User: What surface does this antibody Fv cover on its target, an S24 family peptidase from Paraburkholderia?

Target: MTERYLSFPMPNNDMRPRIKAGEAVIYDTQGGAEPGDDVVIELVDGGFIVRELIARTDDGFRLKSYAPSAVGALPTARVAAVYPVVARARPAFMKEIEANQGVQS

Starting Fv: VH: EVQLVESGGGLVQPGGSLRLSCAASGFSISIAGIHWVRQAPGKGLEWVASIIVRNGKTYYADSVKGRFTISADTSKNTAYLQMNSLRAEDTAVYYCARAGSHYSKEGSGLAYWGQGTLVTVSS VL: DIQMTQSPSSLSASVGDRVTITCRASQSIDDALAWYQQKPGKAPKLLIYSADELQSGVPSRFSGSRSGTDFTLTISSLQPEDFATYYCQQNYEAPFTFGQGTKVEIK

Predicted complex (target, then binder):
Amino acid sequence: MTERYLSFPMPNNDMRPRIKAGEAVIYDTQGGAEPGDDVVIELVDGGFIVRELIARTDDGFRLKSYAPSAVGALPTARVAAVYPVVARARPAFMKEIEANQGVQS
Amino acid sequence: EVQLVESGGGLVQPGGSLRLSCAASGFSISIAGIHWVRQAPGKGLEWVASIIVRNGKTYYADSVKGRFTISADTSKNTAYLQMNSLRAEDTAVYYCARAGSHYSKEGSGLAYWGQGTLVTVSS
Amino acid sequence: DIQMTQSPSSLSASVGDRVTITCRASQSIDDALAWYQQKPGKAPKLLIYSADELQSGVPSRFSGSRSGTDFTLTISSLQPEDFATYYCQQNYEAPFTFGQGTKVEIK
């Protein structure tokens, strides 16, 4: 069974101050994204980007970054999946949770 | 940490079949895009196929469409390339690879590669 | 399909030389371009992703740039370990095509 909530460290400051580089981005792999959510977008090559979802259009997605503040379009053909971000966390907290849950370790 | 290990290569006659495996460790394949890339002896790299494991979307090079099938088994943390109707021009070292998690706005390239497994298609 | 035209196919250079290798995409791919180094008998190694982002552990003498659909890999001062074959790959859309490769040889 695939784990529902996954995380990775935010790779850059594109979403600063909402999400800072190095913070854990926690996303729901089974949830539906709605306009206004921050989202993890899985690209067709298997890479990921983090943006705010402004709108889903017939041709793709309108997405917003914050540093710099910009709205762009990403065609449907480039997107494999869209996942809502449900939380952000300090890296130290995530390491503590992993140690306590056993990662047993 | 992250490792990919290919297996299943060997000698096969034209028209035959072979299944390659890509065993992953250090990460869950269920969250990954897995690629197969091949290289014929003395030649360049050729992208063959990829799968977005979580949603099952698959992509193929025109040279292999209808003959090759990429799949994954999350319970074994392993991706596969089923190769049917093999031809001499399919002779190559086959690599599996995974996109990295470090990227800016346009993707991350293939950061993790296995050692490769040789497939020889010959009479 | 997006074709990646890589040039030159080979070059000879001396240690310390500045080396440039180019790839041209047949259509816009934004910054979705990666560069790889491959030595004989080894798997490729990612050098540059997103056109100009240096992969972790790669020496700073490697850099990438983009002008429209033209992409360049530069080695600012060639070292003995840099004699290898270099490939570009677009990862904008499937099929995720490679360039034909550039072999960098010692002069």
């Amino acid at each position: 069974m695939t784990e529902r909530y996954l995380s990775f460290p935010m790779p850059n400051n594109d979403m600063r101050p909402r999400i800072k580089a190095g913070e854990a981005v926690i996303y729901d792999t089974q949830g539906g994204a709605e306009p206004g959510d921050d989202v993890v977008i899985e690209l067709v090559d298997g890479g990921f980007i983090v943006r705010e979802l402004i709108a889903r259009t017939d041709d793709g997605f309108r997405l917003k970054s914050y540093a710099p503040s910009a709205v762009g379009a990403l065609p449907t053909a480039r997107v494999a999946a869209v996942y809502p971000v449900v939380a952000r966390a300090r890296p130290a907290f995530m390491k503590e949770i992993e140690a306590n849950q056993g990662v047993q370790s | 940490e992250v490792q990919l290990v290919e297996s299943g290569g060997g000698l096969v006659q034209p028209g035959g079949s072979l299944r390659l495996s890509c065993a992953a460790s250090g990460f869950s394949i269920s969250i990954a895009g897995i690629h197969w890339v091949r290289q014929a002896p003395g030649k360049g790299l050729e992208w063959v196929a990829s799968i977005i494991v979580r949603n099952g979307k698959t992509y193929y090079a025109d040279s292999v469409k209808g003959r090759f099938t990429i799949s994954a088994d999350t319970s074994k943390n392993t991706a596969y390339l089923q190769m049917n109707s093999l031809r001499a021009e399919d002779t190559a070292v086959y690599y599996c690879a995974r996109a990295g998690s470090h990227y800016s706005k346009e993707g991350s390239g293939l950061a993790y590669w296995g050692q490769g497994t040789l497939v020889t298609v010959s009479s | 399909d997006i074709q990646m035209t890589q040039s030159p196919s080979s070059l000879s250079a001396s240690v310390g030389d500045r080396v440039t290798i180019t790839c041209r995409a047949s259509q816009s791919i934004d910054d979705a371009l990666a560069w790889y180094q491959q030595k004989p008998g080894k798997a490729p190694k990612l050098l540059i992703y997103s056109a100009d982002e240096l992969q972790s552990g790669v020496p700073s003498r490697f850099s990438g740039s983009r002008s429209g659909t033209d992409f360049t890999l530069t080695i600012s001062s060639l070292q003995p370990e840099d004699f290898a074959t270099y490939y570009c790959q677009q990862n904008y859309e499937a099929p995720f095509t490679f360039g034909q490769g550039t072999k960098v040889e010692i002069k």

Reply: It covers two strands and their connecting loop, from target Glu42 to Ile49, along with nearby Thr29, Arg78, Ala80 and Tyr83. Numbering is sequential along each chain, not a standard antibody scheme. All structures and binding changes here are computed, not measured in a lab.

User: Take heavy-chain Y59V with light-chain D30Y and N91S. Tyr59 rests on target Val44, Asp30 grazes Arg78, and Asn91 meets Asp45. Is this a stronger or weaker candidate?

Reply: Weaker, by prediction, so the parent sequence stays. Tyr30 reaches target Pro75 and Ser91 still meets Asp45, but Val59 seems too short for Val44, and heavy-chain Lys57 loses its hydrogen bond to Ala80.

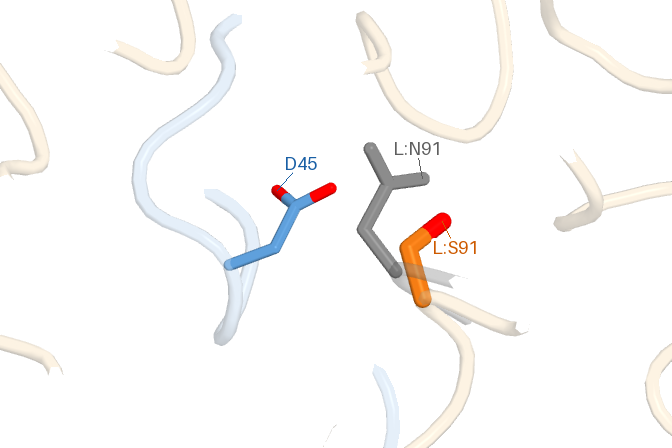
Light-chain N91S beside target Asp45, with the old side chain gray, the new orange and the target blue. These views use one predicted model apiece and draw its polar contacts as dashes; only those that persist from model to model count as bonds in the text.

User: How do heavy-chain N55A and S104D with light-chain N91S alter the interaction? Asn55 hydrogen-bonds to target Ala80's backbone, Ser104 brushes Asn12, Phe48 and Ile49, and Asn91 meets Asp45.

Reply: It is predicted to be enhanced, and this becomes the parent sequence. In CDR-H3, Asp104 touches target Pro11, hydrogen-bonds to Asn12 and the Phe48 and Val50 backbones, and pairs with Arg51, despite the like-charged Asp14 nearby. Ala55 rests on Ala80, Ser91 hydrogen-bonds to Asp45, and light-chain Asp30 pairs with Arg78. The polar network plausibly helps, though no replacement is isolated.

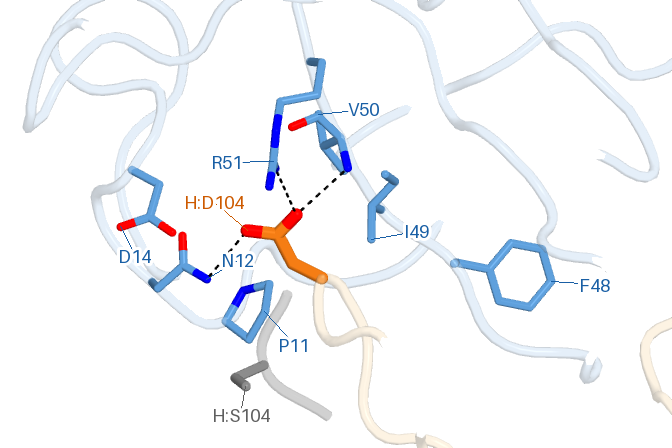
Heavy-chain S104D near target Pro11, Asn12, Phe48 and Arg51, with the old binder laid onto the new pose.

User: Characterise heavy-chain I52L, in CDR-H2, where isoleucine lies against target Glu42, Val44 and Ala80.

Reply: Predicted binding is about unchanged, so the parent sequence stays. Leucine trades target Ala80 for Gly46, apparently an even exchange between similar hydrophobic side chains.

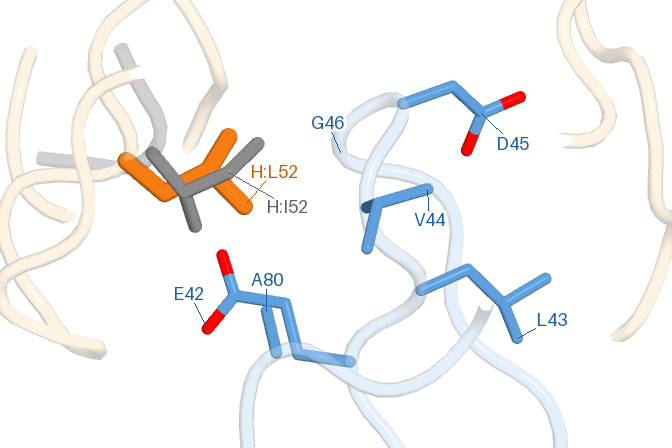
Heavy-chain I52L among target Glu42, Val44, Gly46 and Ala80.

User: Is heavy-chain Y103R with light-chain S91A and Y92G worse than the parent sequence? Tyr103 contacts target Phe8, Pro11 and Phe48, Ser91 bonds to Asp45, and Tyr92 holds Arg78.

Reply: Yes, it is predicted to be far worse. All three new residues only skim the target. Arginine probably suits the hydrophobic patch poorly, while alanine lacks serine's hydroxyl and glycine has no side chain to lay against Arg78.

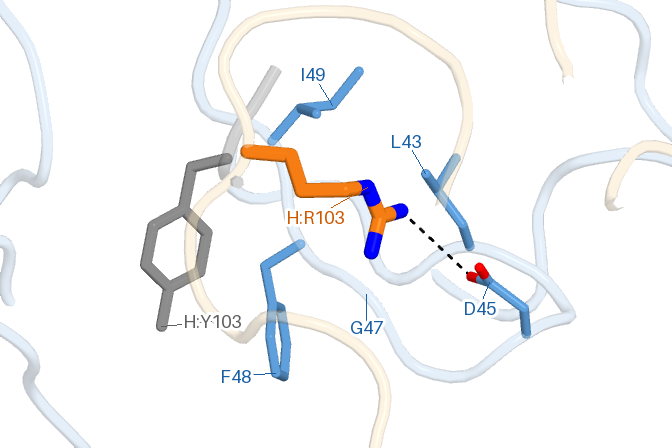
Heavy-chain Y103R near target Gly47, Phe48 and Ile49, with the old binder laid onto the new pose.

User: Which way does binding move with heavy-chain I52Y, A55N and D104S? Ile52 and Ala55 share target Ala80, and Asp104 bonds to Asn12 and Arg51.

Reply: Sharply downward in the prediction, and the mutant is dropped. The complex cannot be modelled reliably, so crowding at 52 and lost aspartate bonds are only guesses.

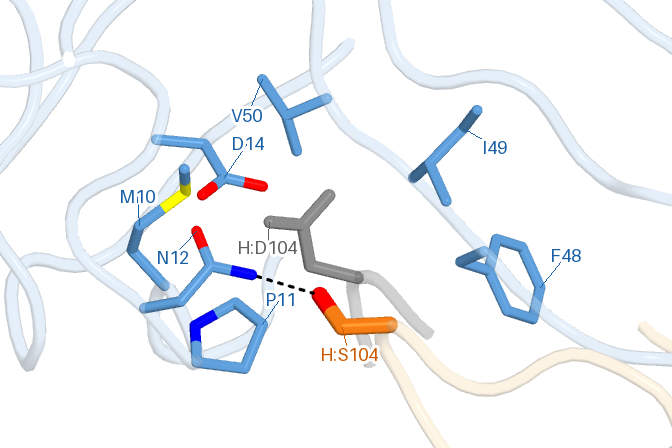
Heavy-chain D104S near target Pro11, Asn12, Asp14 and Phe48.

User: Would heavy-chain Y103R with light-chain D30I and A32F be stronger or weaker? Tyr103 sits on the target's Phe8 patch, Asp30 pairs with Arg78, and Ala32 grazes that arginine.

Reply: Weaker, the prediction suggests, so the parent sequence stands. Phe32 leans on target Arg78, but Ile30 cannot form the salt bridge, and Arg103 merely brushes Asn12. Losing the ring at 103 again looks costly.

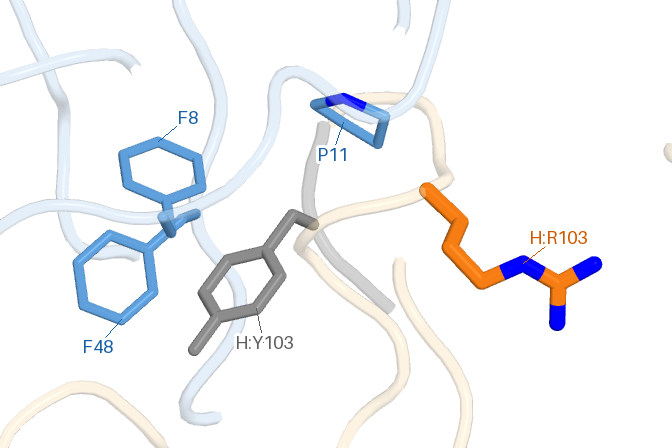
Heavy-chain Y103R beside target Phe8, Pro11 and Phe48.

User: What do heavy-chain R54W, A55Q and G107W do to the interaction? Arg54 contacts target Glu3 and Thr29, Ala55 touches Ala80, and Gly107 skims Asp45.

Reply: It is predicted to be greatly diminished, and none is kept. No dependable binding arrangement emerges. Larger side chains may not fit at 55 and 107, but there are no contacts to confirm that.

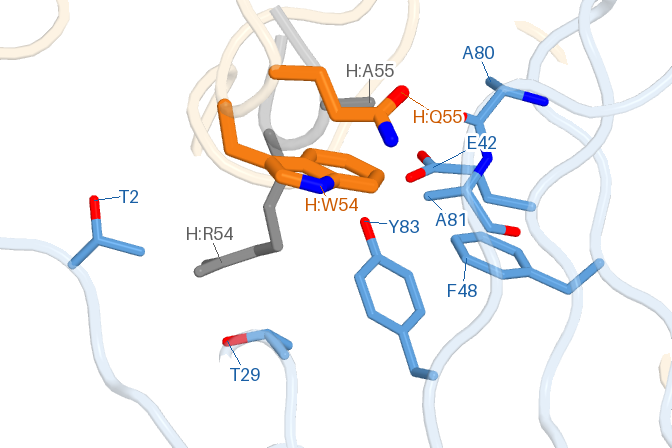
Heavy-chain R54W and A55Q near target Thr29, Ala80 and Tyr83, with the mutant laid onto the earlier pose.

User: What is the outcome of heavy-chain I31S, I52L and S108V? Ile31 touches target Leu6, Ile52 meets Glu42, Val44 and Ala80, and Ser108 grazes Asp45 and Gly47.

Reply: Improved predicted binding, making this the parent sequence. Val108 settles against target Gly47, whose lack of a side chain leaves room. Ser31 only brushes Phe48, and Leu52 again reaches Gly46. Since I52L alone is neutral, the other replacements probably matter more.

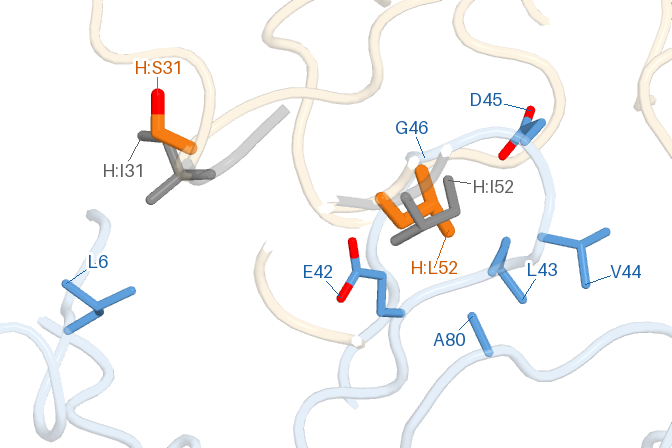
Heavy-chain I52L and I31S with target Leu6, Glu42, Val44 and Gly46.

User: Is heavy-chain L110M worse than that? Leu110, in CDR-H3, has no lasting target contact.

Reply: No, it is predicted to be better and is carried forward. Methionine also stays off the target, but heavy-chain Ala99 regains contact with Gly46, suggesting an indirect effect on loop shape.

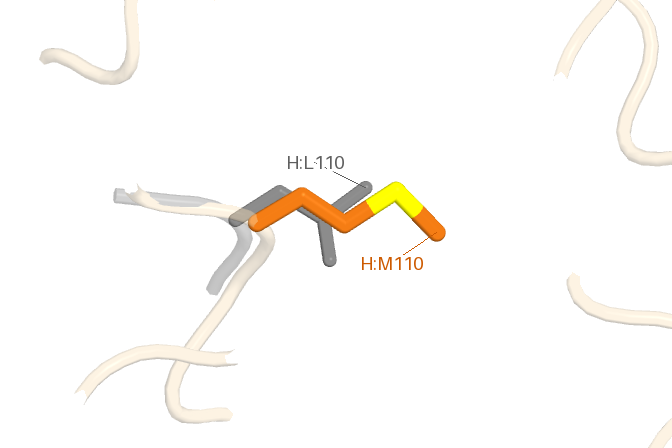
Heavy-chain L110M, with no target residue close enough to draw.

User: In which direction do heavy-chain A55F and light-chain D30V and Y92F take binding? Ala55 touches target Ala80, while Asp30 and Tyr92 hold Arg78.

Reply: Steeply downward, as modelled, so they are discarded. Phe92 preserves tyrosine's contacts, but Val30 gives up the salt bridge. Phe55 lies on target Ala81 and Tyr83, and heavy-chain Leu52 loses Glu42 and Gly46, perhaps because the ring displaces CDR-H2.

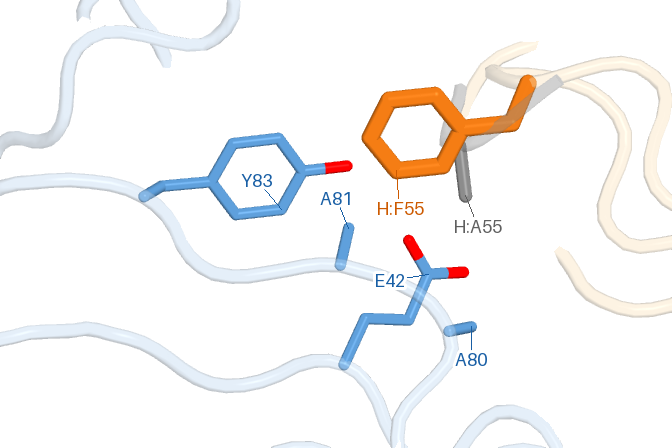
Heavy-chain A55F near target Ala80, Ala81 and Tyr83.

User: Do heavy-chain L52Y, Y103F and E106P make a stronger or weaker candidate? Leu52 lies on target Glu42, Val44 and Gly46, Tyr103 on Phe8, Pro11 and Phe48, and Glu106 pairs with Arg78.

Reply: Much weaker by prediction, leaving the parent sequence in place. Phe103 keeps the ring contacts and Tyr52 bonds to target Val44's backbone. However, Pro106 loses the salt bridge, and heavy-chain His35 loses its hydrogen bond to Asp45. Those losses are plausible causes.

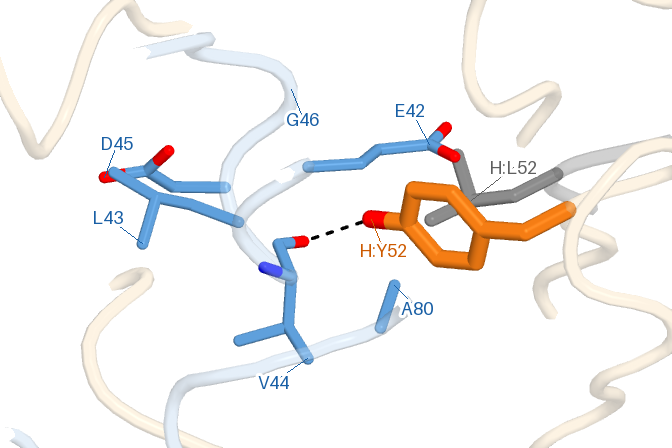
Heavy-chain L52Y near target Glu42, Val44, Gly46 and Ala80.

User: How does heavy-chain G100L affect the interaction? Gly100 makes no regular target contact.

Reply: The predicted interaction is greatly diminished, and the mutant is set aside. Leucine makes no contact either, yet heavy-chain His35 loses its bond to target Asp45, Ala99 leaves Gly46, and Asp104 leaves Pro11. The added bulk may distort CDR-H3 in this sequence.

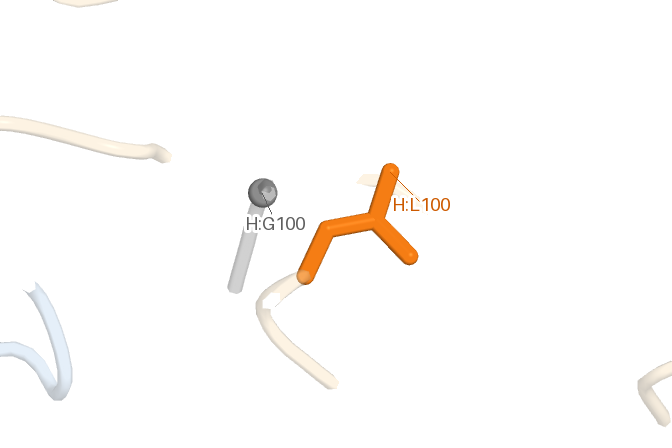
Heavy-chain G100L, with no target residue within drawing range.

User: Characterise light-chain S91F, where serine hydrogen-bonds to target Asp45.

Reply: Severely impaired predicted binding, so serine stays. Phenylalanine touches target Asp45 but cannot donate that bond, and heavy-chain His35 loses its own. This carboxylate seems to prefer a small polar neighbour.

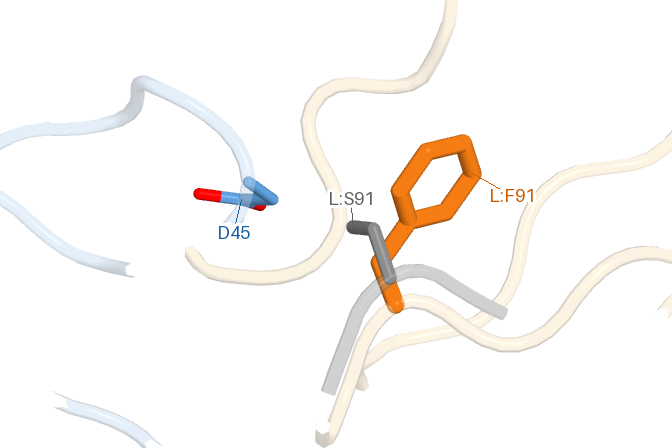
Light-chain S91F beside target Asp45.

User: Are heavy-chain G100L, S101I and H102S together worse than the parent sequence? None of the old residues consistently touches the target.

Reply: No, they are predicted to be better, and form the new parent sequence. Ser102 makes a backbone-to-backbone hydrogen bond with target Phe48, and heavy-chain Tyr103 adds Val40 and a hydrogen bond to Tyr27, although Asp104 releases Val50 and Arg51. Leu100 only grazes Gly46, and Ile101 stays clear. Since G100L alone fares badly, its new neighbours probably let the loop accommodate it.

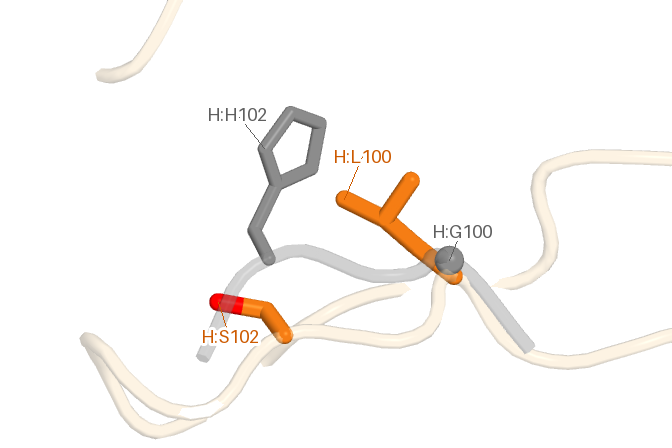
Heavy-chain H102S and G100L, with no target residue drawn.

User: Which way does binding go with heavy-chain Y103H and K105G plus light-chain Y92I? Tyr103 contacts target Phe8, Pro11, Tyr27, Val40 and Phe48, Lys105 brushes Phe48 and Ile49, and Tyr92 holds Arg78.

Reply: Downward in the prediction, so none is kept. Gly105 bonds to target Phe48's backbone, but Ile92 loses the backbone bond to Arg78. His103 retains only Phe8 and Phe48, suggesting its smaller ring underfills the patch.

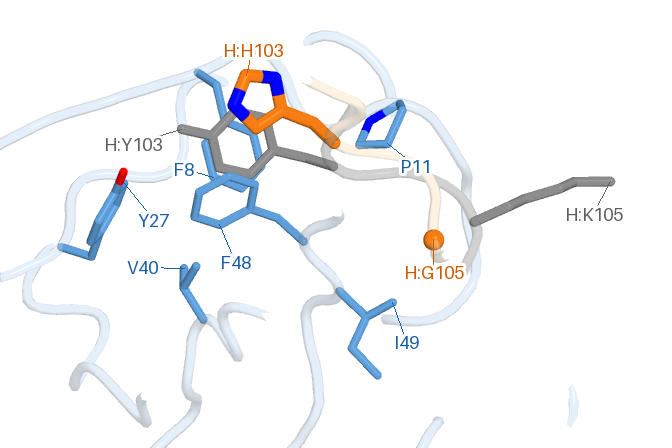
Heavy-chain Y103H and K105G near target Phe8, Tyr27, Val40 and Phe48.

User: Would heavy-chain R54N and D104S with light-chain D30E be stronger or weaker? Arg54 spans target Leu6, Thr29 and Tyr83, Asp104 meets Pro11 and Asn12, and Asp30 pairs with Arg78.

Reply: Weaker, as computed, and the parent sequence stays. Glu30 preserves the salt bridge, but Asn54 reaches only target Thr29, and Ser104 loses the Asn12 hydrogen bond. The shorter heavy-chain side chains are the likelier cause.

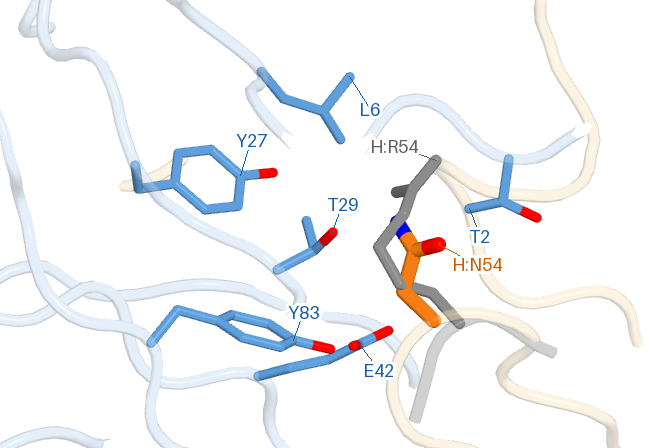
Heavy-chain R54N near target Leu6, Thr29 and Tyr83.

User: How do heavy-chain R54D and K105R with light-chain S91N change the interaction? Arg54 spans target Leu6, Thr29 and Tyr83, Lys105 skims Phe48 and Ile49, and Ser91 bonds to Asp45.

Reply: It is predicted to be greatly diminished, and the mutant is dropped. Its placement is too uncertain to read contacts. Aspartate at 54 might be repelled by target Glu42, but that is conjecture.

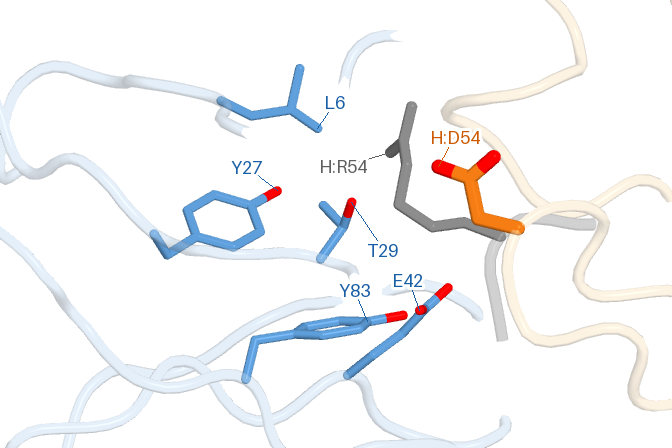
Heavy-chain R54D near target Thr29, Glu42 and Tyr83, with the mutant laid onto the earlier pose.

User: Which design is best overall, and what does this target want?

Reply: The best carries heavy-chain I31S, I52L, N55A, G100L, S101I, H102S, S104D, S108V and L110M, plus light-chain N91S. Its interface is confidently modelled, and its predicted binding is far better than the start's.

Final Fv: VH: EVQLVESGGGLVQPGGSLRLSCAASGFSISSAGIHWVRQAPGKGLEWVASILVRAGKTYYADSVKGRFTISADTSKNTAYLQMNSLRAEDTAVYYCARALISYDKEGVGMAYWGQGTLVTVSS VL: DIQMTQSPSSLSASVGDRVTITCRASQSIDDALAWYQQKPGKAPKLLIYSADELQSGVPSRFSGSRSGTDFTLTISSLQPEDFATYYCQQSYEAPFTFGQGTKVEIK

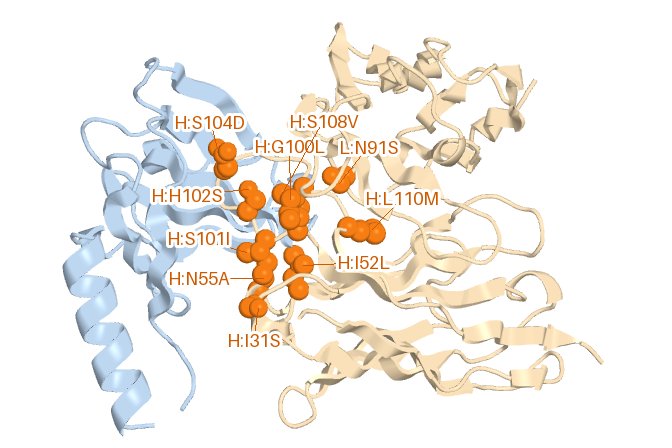
The final complex, with the target pale blue, the binder pale orange and side chains that differ from the start as orange spheres.

The predictions favor surrounding target Asp45 with hydrogen bonds, from light-chain Ser91, heavy-chain His35 and the backbone of heavy-chain 107 and 108. They favor a large aromatic, here heavy-chain Tyr103, on the Phe8, Pro11, Tyr27, Val40 and Phe48 patch, with Ser102 bonding to Phe48's backbone and Asp104 to Asn12. Target Arg78 suits acids at heavy-chain 106 and light-chain 30, with an aromatic at light-chain 92. In CDR-H2, they favor leucine or isoleucine at 52 and tyrosine at 59 against Val44, a long arginine at 54, and a small residue at 55.

They disfavor a ring at light-chain 91, and leucine at heavy-chain 100 without its accompanying replacements. With less certainty, since these come only in combinations, they disfavor arginine or histidine at heavy-chain 103, bulk at heavy-chain 52 or 55, and removing either acid beside target Arg78.